# Editing a minibinder against a copper-binding four-helix bundle

The starting design is an 88-residue minibinder with three helices, set against the helical surface of a four-helix bundle copper-binding protein from Flavobacteriaceae. Every structure and outcome here is a computed prediction, unverified by experiment.

Target: MKKEALISILYKCVAKCYHCADACLEEPMDMSNCIRLNNVCATTCNALAEVLSTNFKETSGLINFCFFVCQQCEKECEQHTNNHCQVCAQACKECANACQEYLQEHD

Starting design: MSDDDDDIDKEIDEFVEFLEELFDKFLDYNNSNGDSNVFFFAEAFFQAIYRKLRAARQLKKKLKKTKNPKERRRLLRRLLLLLGFRRR

Co-folded model of the target and the binder:
Amino acid sequence: MKKEALISILYKCVAKCYHCADACLEEPMDMSNCIRLNNVCATTCNALAEVLSTNFKETSGLINFCFFVCQQCEKECEQHTNNHCQVCAQACKECANACQEYLQEHD
Amino acid sequence: MSDDDDDIDKEIDEFVEFLEELFDKFLDYNNSNGDSNVFFFAEAFFQAIYRKLRAARQLKKKLKKTKNPKERRRLLRRLLLLLGFRRR
């Protein structure tokens, strides 16, 4: 996987996670865990995309953390039947797979 | 006014507690104590988080000094969007 492809997937995940967190604010039930995980996931994906956009080479730790956070966010979001949660869960799954593929190829 | 301050402080504290718990789960998951570049792993992520927390605290300070109701609503909206708090 090319670095630019991963960056594109990361920014898509950022957008979906922030949208999900914002939509969860309108839900009548307590969505606190979902909101917090989506915020952390978006923050992590954005930080990783920023680092990958530079010439910095020591990225594997942050990519691995991003992979882990995306899995946690996917797990949290898939528990909810809300459409925005299901959309976010899928985006997090795709992002986690992309992070894992990139790690396997680039170290 | 003071009710808004208590809610904001509570949400910031709960966010920090959530981060600590999430990071503990990551350490258990990774089960790695190698010589990874902790500086960049921590630096990029914590810089992003500190930026959010610093912005939230500065907006809180502005809210305490702002009496104009229109400006107060604007600042509160920015704070809610910044941290993903519940909208009212």
């Amino acid at each position: 996987m090319k670095k630019e492809a991963l960056i594109s997937i990361l920014y898509k995940c950022v957008a979906k996670c922030y949208h999900c967190a914002d939509a969860c604010l309108e839900e009548p039930m307590d969505m606190s865990n979902c909101i917090r995980l989506n915020n952390v996931c978006a923050t992590t994906c954005n930080a990783l995309a920023e680092v990958l956009s530079t010439n910095f080479k020591e990225t594997s730790g942050l990519i691995n953390f991003c992979f882990f956070v995306c899995q946690q966010c996917e797990k949290e979001c898939e528990q909810h039947t809300n459409n925005h949660c299901q959309v976010c869960a899928q985006a997090c799954k795709e992002c986690a797979n992309a992070c894992q593929e990139y790690l396997q190829e680039h170290d | 006014m003071s009710d808004d301050d208590d809610d904001i402080d509570k949400e910031i504290d709960e966010f920090v507690e959530f981060l600590e718990e999430l990071f503990d789960k990551f350490l258990d998951y990774n089960n790695s104590n190698g010589d990874s570049n902790v500086f960049f792993f921590a630096e990029a992520f914590f810089q992003a988080i500190y930026r959010k927390l610093r912005a939230a605290r500065q907006l809180k300070k502005k809210l305490k000094k702002t009496k104009n109701p229109k400006e107060r609503r604007r600042l509160l909206r920015r704070l809610l969007l910044l941290l993903g708090f519940r909208r009212r």

The binder's first helix lays hydrophobic side chains across target Leu37, Val40, Phe65 and Phe68, while its Glu11 and Glu14 form salt bridges with target Arg36. Its second helix reaches target Phe56 and Leu62, and its tail rests on target Leu25.

## The first two helices

Now, when it comes to Phe41Ala with Ile49Val, predicted binding stays about where it was. In the second helix, Ala41 keeps target Gly61 but gives up the ring's contacts with Leu62 and Phe65, and Val49 loses a faint touch on target Thr43. Binder Ala44 picks up target Leu62, which may compensate. The starting design stays.

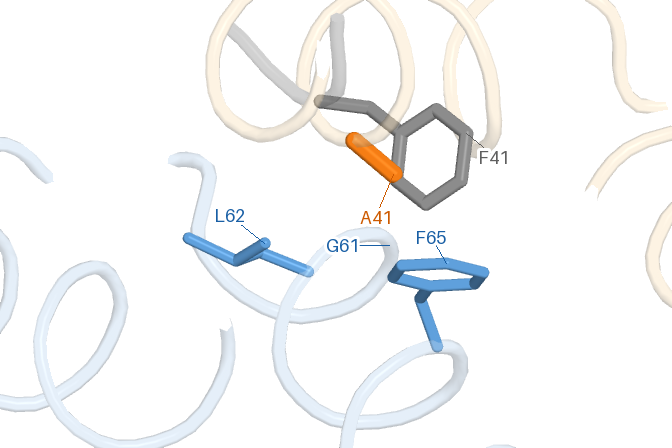
Phe41Ala beside target Gly61, Leu62 and Phe65, with the old side chain gray, the new one orange and target residues blue. The close-ups each come from a single predicted structure, whose polar contacts are dashed; the text follows the consensus of the predictions, so the two can differ.

What Leu22Ala with Lys25Glu does to predicted binding is weaken it sharply. In the first helix, Leu22 sits against target Leu37, Val40, Phe68 and Gln72, and Lys25 lies on Phe68. The mutant has no reliable pose, but alanine plausibly leaves a hole in this hydrophobic patch.

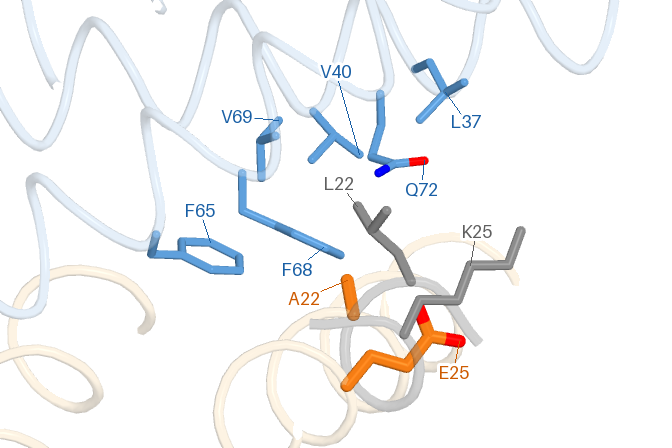
Leu22Ala and Lys25Glu near target Leu37, Val40, Phe68 and Gln72.

Combining Lys25Glu with Ile49Val gives a predicted loss of affinity, again with an uncertain pose. Since Ile49Val was tolerated earlier, suspicion falls on Glu25, whose shorter, acidic side chain may suit the ring of target Phe68 less well than lysine.

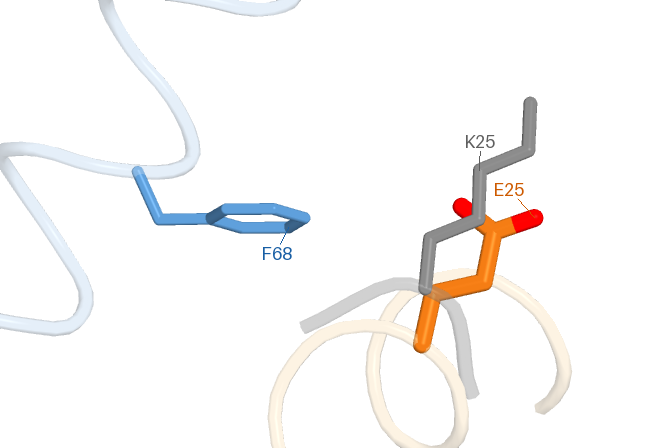
Lys25Glu next to target Phe68.

Against the best design so far, the Phe41Gln and Leu82Met mutant wins on predicted affinity. Gln41 trades packing on target Leu62 and Phe65 for hydrogen bonds to Ser60 and the backbone there and at Gly61, suggesting that this edge accepts a polar group. In the third helix, Met82 only grazes target Asn39, as leucine did. Both edits carry forward.

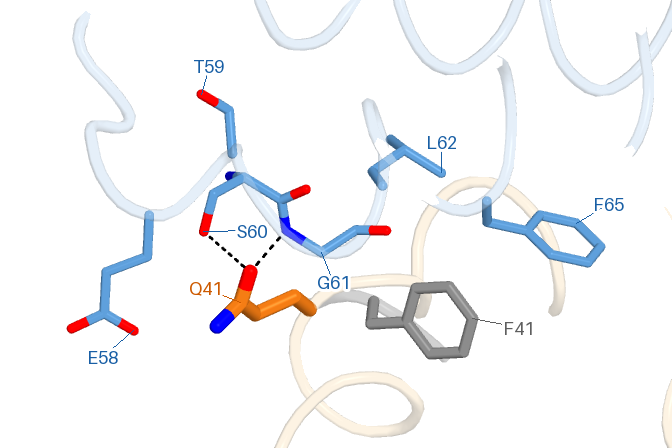
Phe41Gln near target Ser60, Gly61, Leu62 and Phe65.

Against the target, the Asn37Glu and Gln41Ala mutant is predicted to perform worse than the best design so far. Ala41 drops the glutamine's hydrogen bonds. Binder position 37, previously free of lasting contacts, now hydrogen-bonds to target Ser60 but brings a negative charge close to target Glu58. Either edit could contribute.

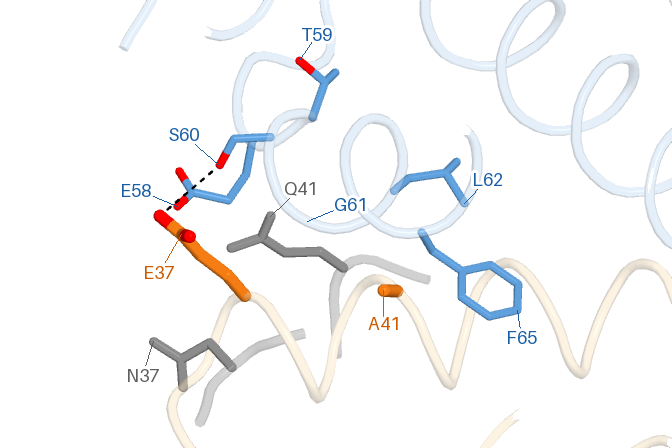
Gln41Ala and Asn37Glu near target Glu58, Ser60 and Gly61.

## The loops, third helix and neighboring contacts

When it comes to Asn33Thr with Phe85Glu, predicted binding gets worse. Both are loop positions, and both lose slight contacts: Asn33 with target Asn64, and Phe85 with target Leu25 and Ser32. Such small changes don't readily explain the result.

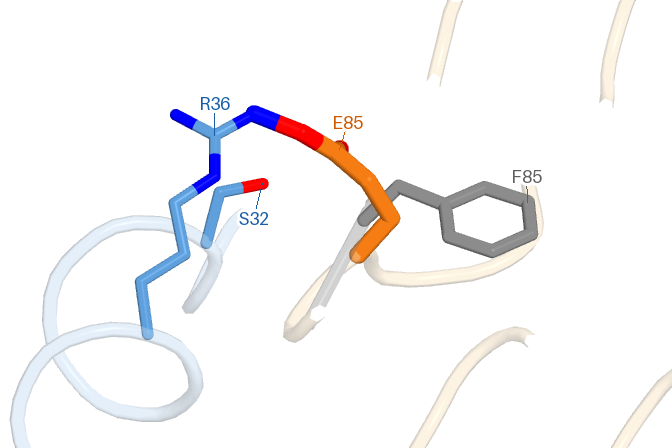
Phe85Glu near target Ser32 and Arg36.

What Ala44Val, Lys52His and Leu81Ala do to predicted binding is strengthen it greatly. In the second helix, Val44 settles on target Leu62 and His52 on target Asn39, partners their predecessors only brushed. In the third, Ala81 releases target Ala21 and Leu25 but keeps Asp22 and the backbone hydrogen bond to Asn39.

Binder Phe15 also gains target Asn39, and binder Leu22 gains target Val40. Adding bulk in one place while trimming another may seat the helices better, though no edit can be credited alone. All three carry forward.

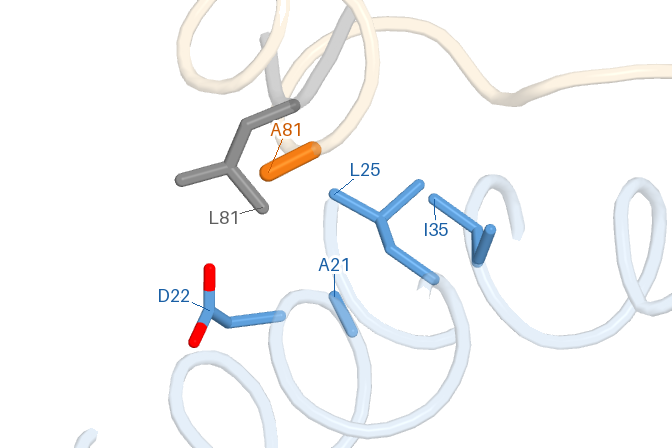
Leu81Ala near target Ala21, Asp22, Leu25 and Ile35.

Phe15Tyr with Leu83Phe brings a large predicted loss of affinity, and no dependable pose. Phe15 in the first helix nestles against target Arg36, Asn39 and Val40, where an added hydroxyl may not fit. A ring at position 83 could disturb the third helix's backbone hydrogen bond to target Arg36.

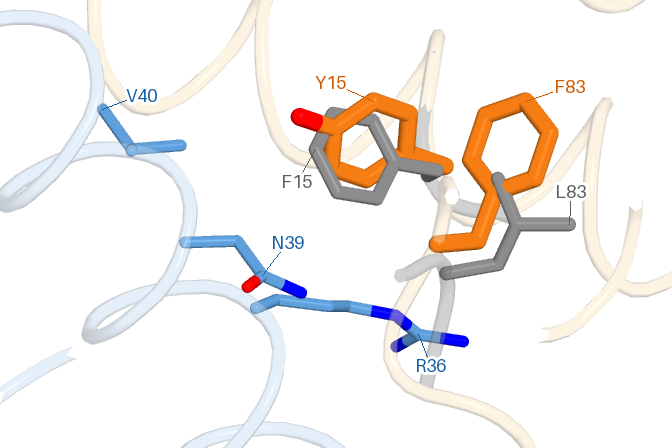
Phe15Tyr and Leu83Phe near target Arg36, Asn39 and Val40.

Compared with the best design so far, the Ala48Ser and Ala81Pro mutant loses heavily on predicted affinity. Its placement is unresolved. Ala48 in the second helix only skims target Thr43 and Ala47, whereas Ala81 contacts target Asp22 and hydrogen-bonds to Asn39 through its backbone. Proline could distort that helical backbone.

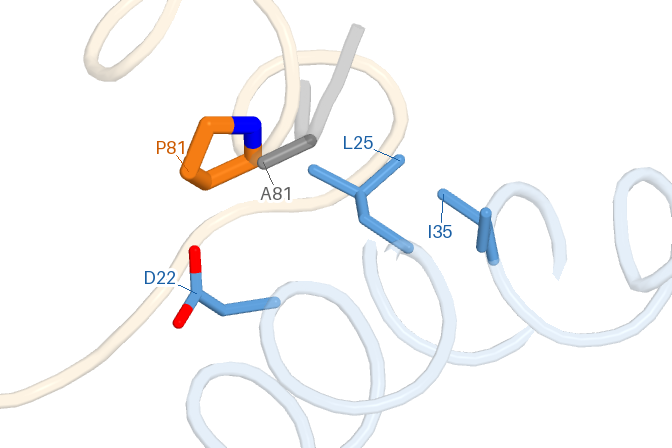
Ala81Pro near target Asp22, Leu25 and Ile35, with the mutant laid onto the earlier pose.

Against the target, the Lys25Arg, Asn37Glu and Leu80Gln mutant is expected to perform on par with the best design so far, which stays. Arg25 exchanges a light touch on target Phe68 for a hydrogen bond to Gln72. Glu37 now just grazes target Gly61, without crowding Glu58, and Gln80 rests on target Leu25 as leucine did. Binder Glu14 loses its salt bridge to target Arg36, so gains and losses may cancel.

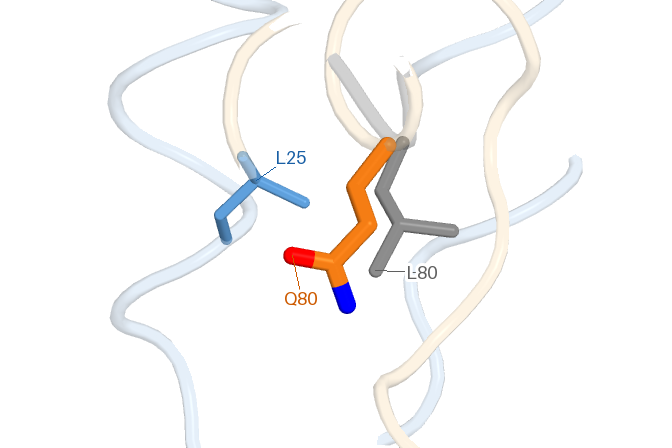
Leu80Gln beside target Leu25.

Now, with Phe15Tyr, Val44Leu and Arg87Gln, predicted binding gets much worse, and no pose can be trusted. Tyr15 is again a suspect, but leucine may also overfill the space by target Leu62. In the tail, glutamine may lack the reach for Arg87's hydrogen bonds to the target backbone at Leu25, Glu27 and Pro28.

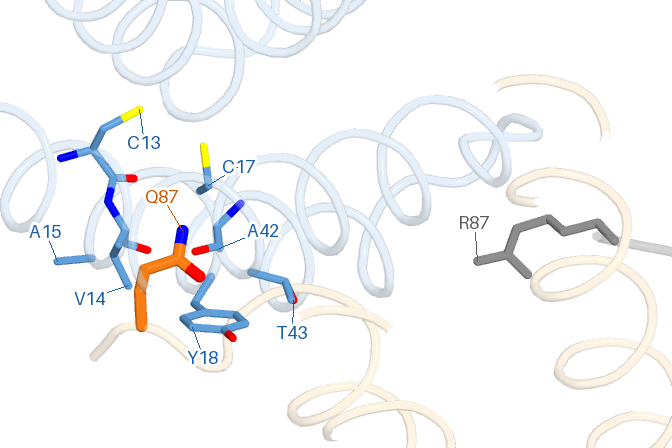
Arg87Gln with target Cys17, Tyr18, Ala42 and Thr43, the mutant laid onto the earlier pose.

## Around the target's aromatic residues

What Gln41Ala with Gln47Gly does to predicted binding is strengthen it. By now Gln41 no longer hydrogen-bonds to the target and simply rests on Gly61 and Leu62, which may be why alanine, keeping Leu62, is affordable this time. Position 47 has no lasting target contact either way, while binder Phe40 gains target Val51. Both edits carry forward.

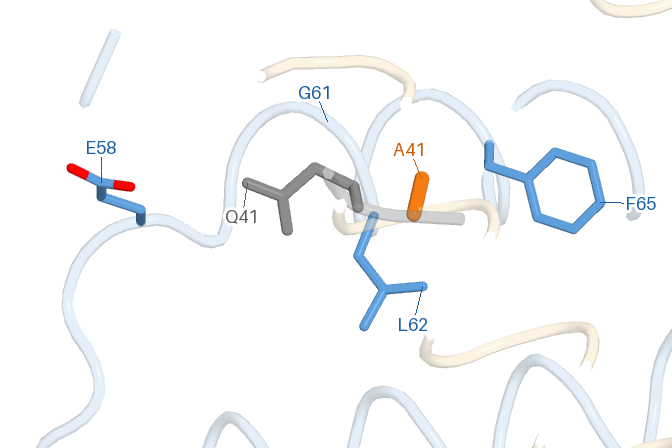
Gln41Ala near target Glu58, Gly61, Leu62 and Phe65.

Lys25Leu, Phe26Val and Leu83Phe together give a steep predicted drop in affinity, with no convincing pose. Lys25 only brushes target Phe68, and Leu83 target Ile35, Arg36 and Asn39. Phe26, however, lies against target Phe65 and Phe68, and valine is probably too short to replace that aromatic packing.

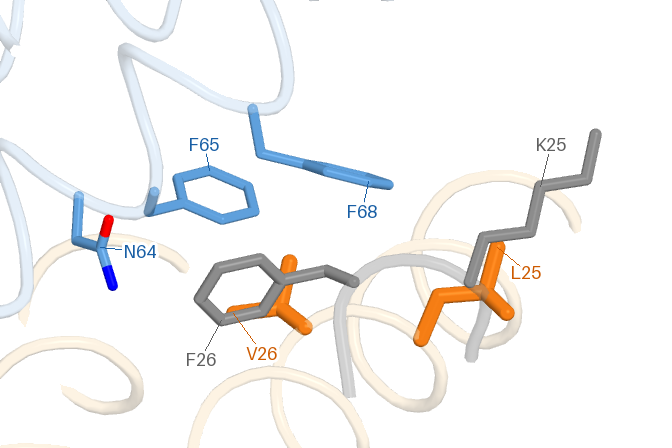
Phe26Val and Lys25Leu near target Asn64, Phe65 and Phe68.

Against the best design so far, the Phe40Asn, Ile49Ser and Leu80Tyr mutant roughly ties on predicted affinity and is not kept. Asn40 swaps packing on target Val51, Phe56 and Leu62 for a backbone hydrogen bond at Glu58. Ser49 leaves target Thr43, which binder His52 picks up, and Tyr80 stays on target Leu25. The second helix seems able to redistribute its contacts.

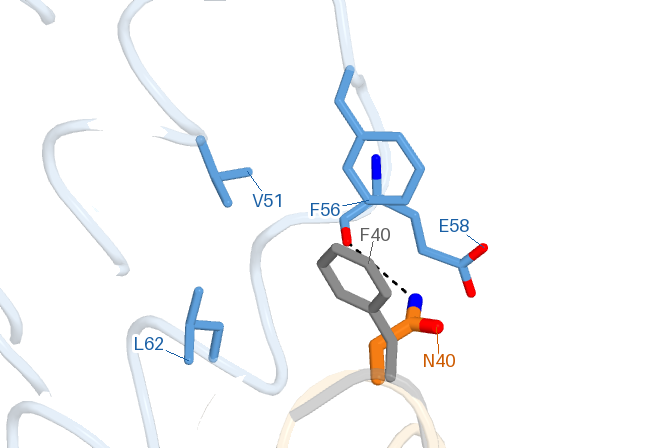
Phe40Asn near target Val51, Phe56, Glu58 and Leu62.

Against the target, the Phe26Glu and His52Asp mutant is predicted to perform far worse than the best design so far. Its pose is uncertain, but the edits put acids where rings met target Phe65 and Phe68 (position 26) and Asn39 (position 52). Burying a charge between aromatic rings would likely be costly.

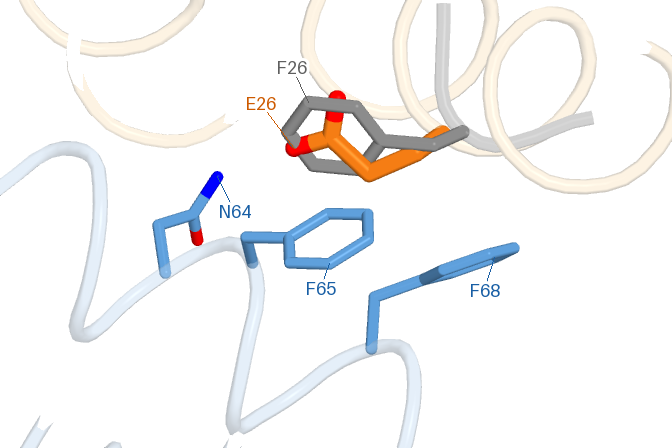
Phe26Glu near target Asn64, Phe65 and Phe68.

When it comes to Glu14Pro, Phe23Tyr and Gly84Glu, predicted binding gets far worse, with no settled pose. Proline removes the salt bridge to target Arg36 and may kink the first helix. Tyr23 adds a hydroxyl to a ring lying on target Phe65, and Glu84 adds bulk where a tail glycine skims target Ser32, Ile35 and Arg36. Their effects can't be separated.

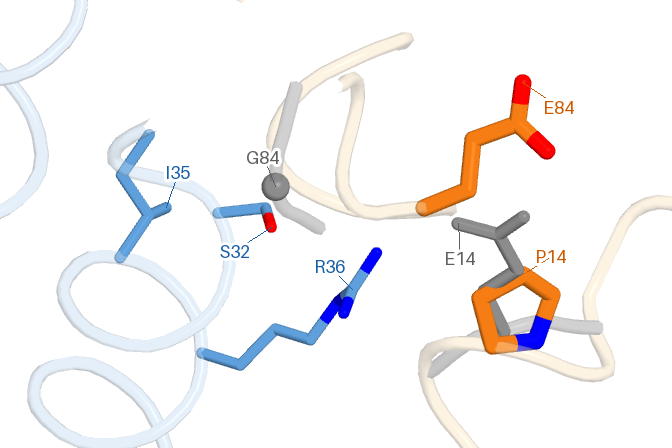
Gly84Glu and Glu14Pro near target Ser32, Ile35 and Arg36, with the mutant laid onto the earlier pose.

## The whole interface

The best design overall carries Phe41Ala, Ala44Val, Gln47Gly, Lys52His, Leu81Ala and Leu82Met. It is predicted to bind far better than the start, with a confidently modelled interface.

Final design: MSDDDDDIDKEIDEFVEFLEELFDKFLDYNNSNGDSNVFFAAEVFFGAIYRHLRAARQLKKKLKKTKNPKERRRLLRRLLAMLGFRRR

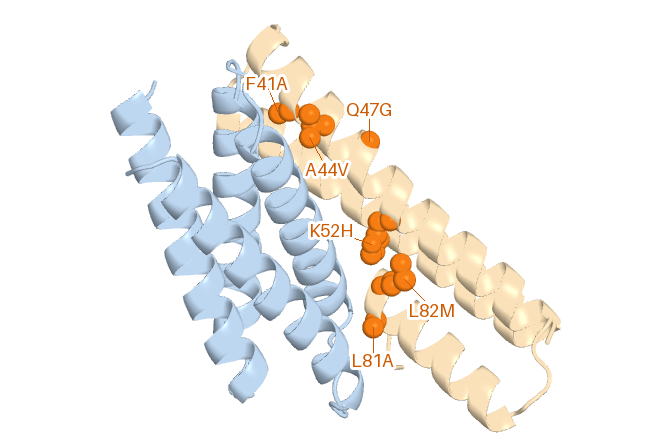
The final complex, target pale blue and binder pale orange, with side chains that differ from the start as orange spheres.

The predictions favor a hydrophobic first helix, with binder Phe15, Phe18, Leu22, Phe23 and Phe26 covering target Leu37, Val40, Phe65 and Phe68. Polar contacts flank it: binder Glu11 and Glu14 pair with target Arg36, and binder Tyr29 and Asn30 hydrogen-bond to target Asn64.

Elsewhere they favor modest side chains: binder Ala41 and Val44 at target Leu62, His52 at target Asn39, and Ala81 at target Asp22. Binder Arg77 complements target Asp22 and Glu26, and Arg87 holds the target backbone at Leu25 and Glu27. Binder positions 40, 49 and 80 appear more forgiving.

Although edits always came in groups, the predictions argue against shrinking binder Leu22 or Phe26, placing acids at 25 or 26, introducing tyrosine at 15 or phenylalanine at 83, and putting proline in the contacting helices.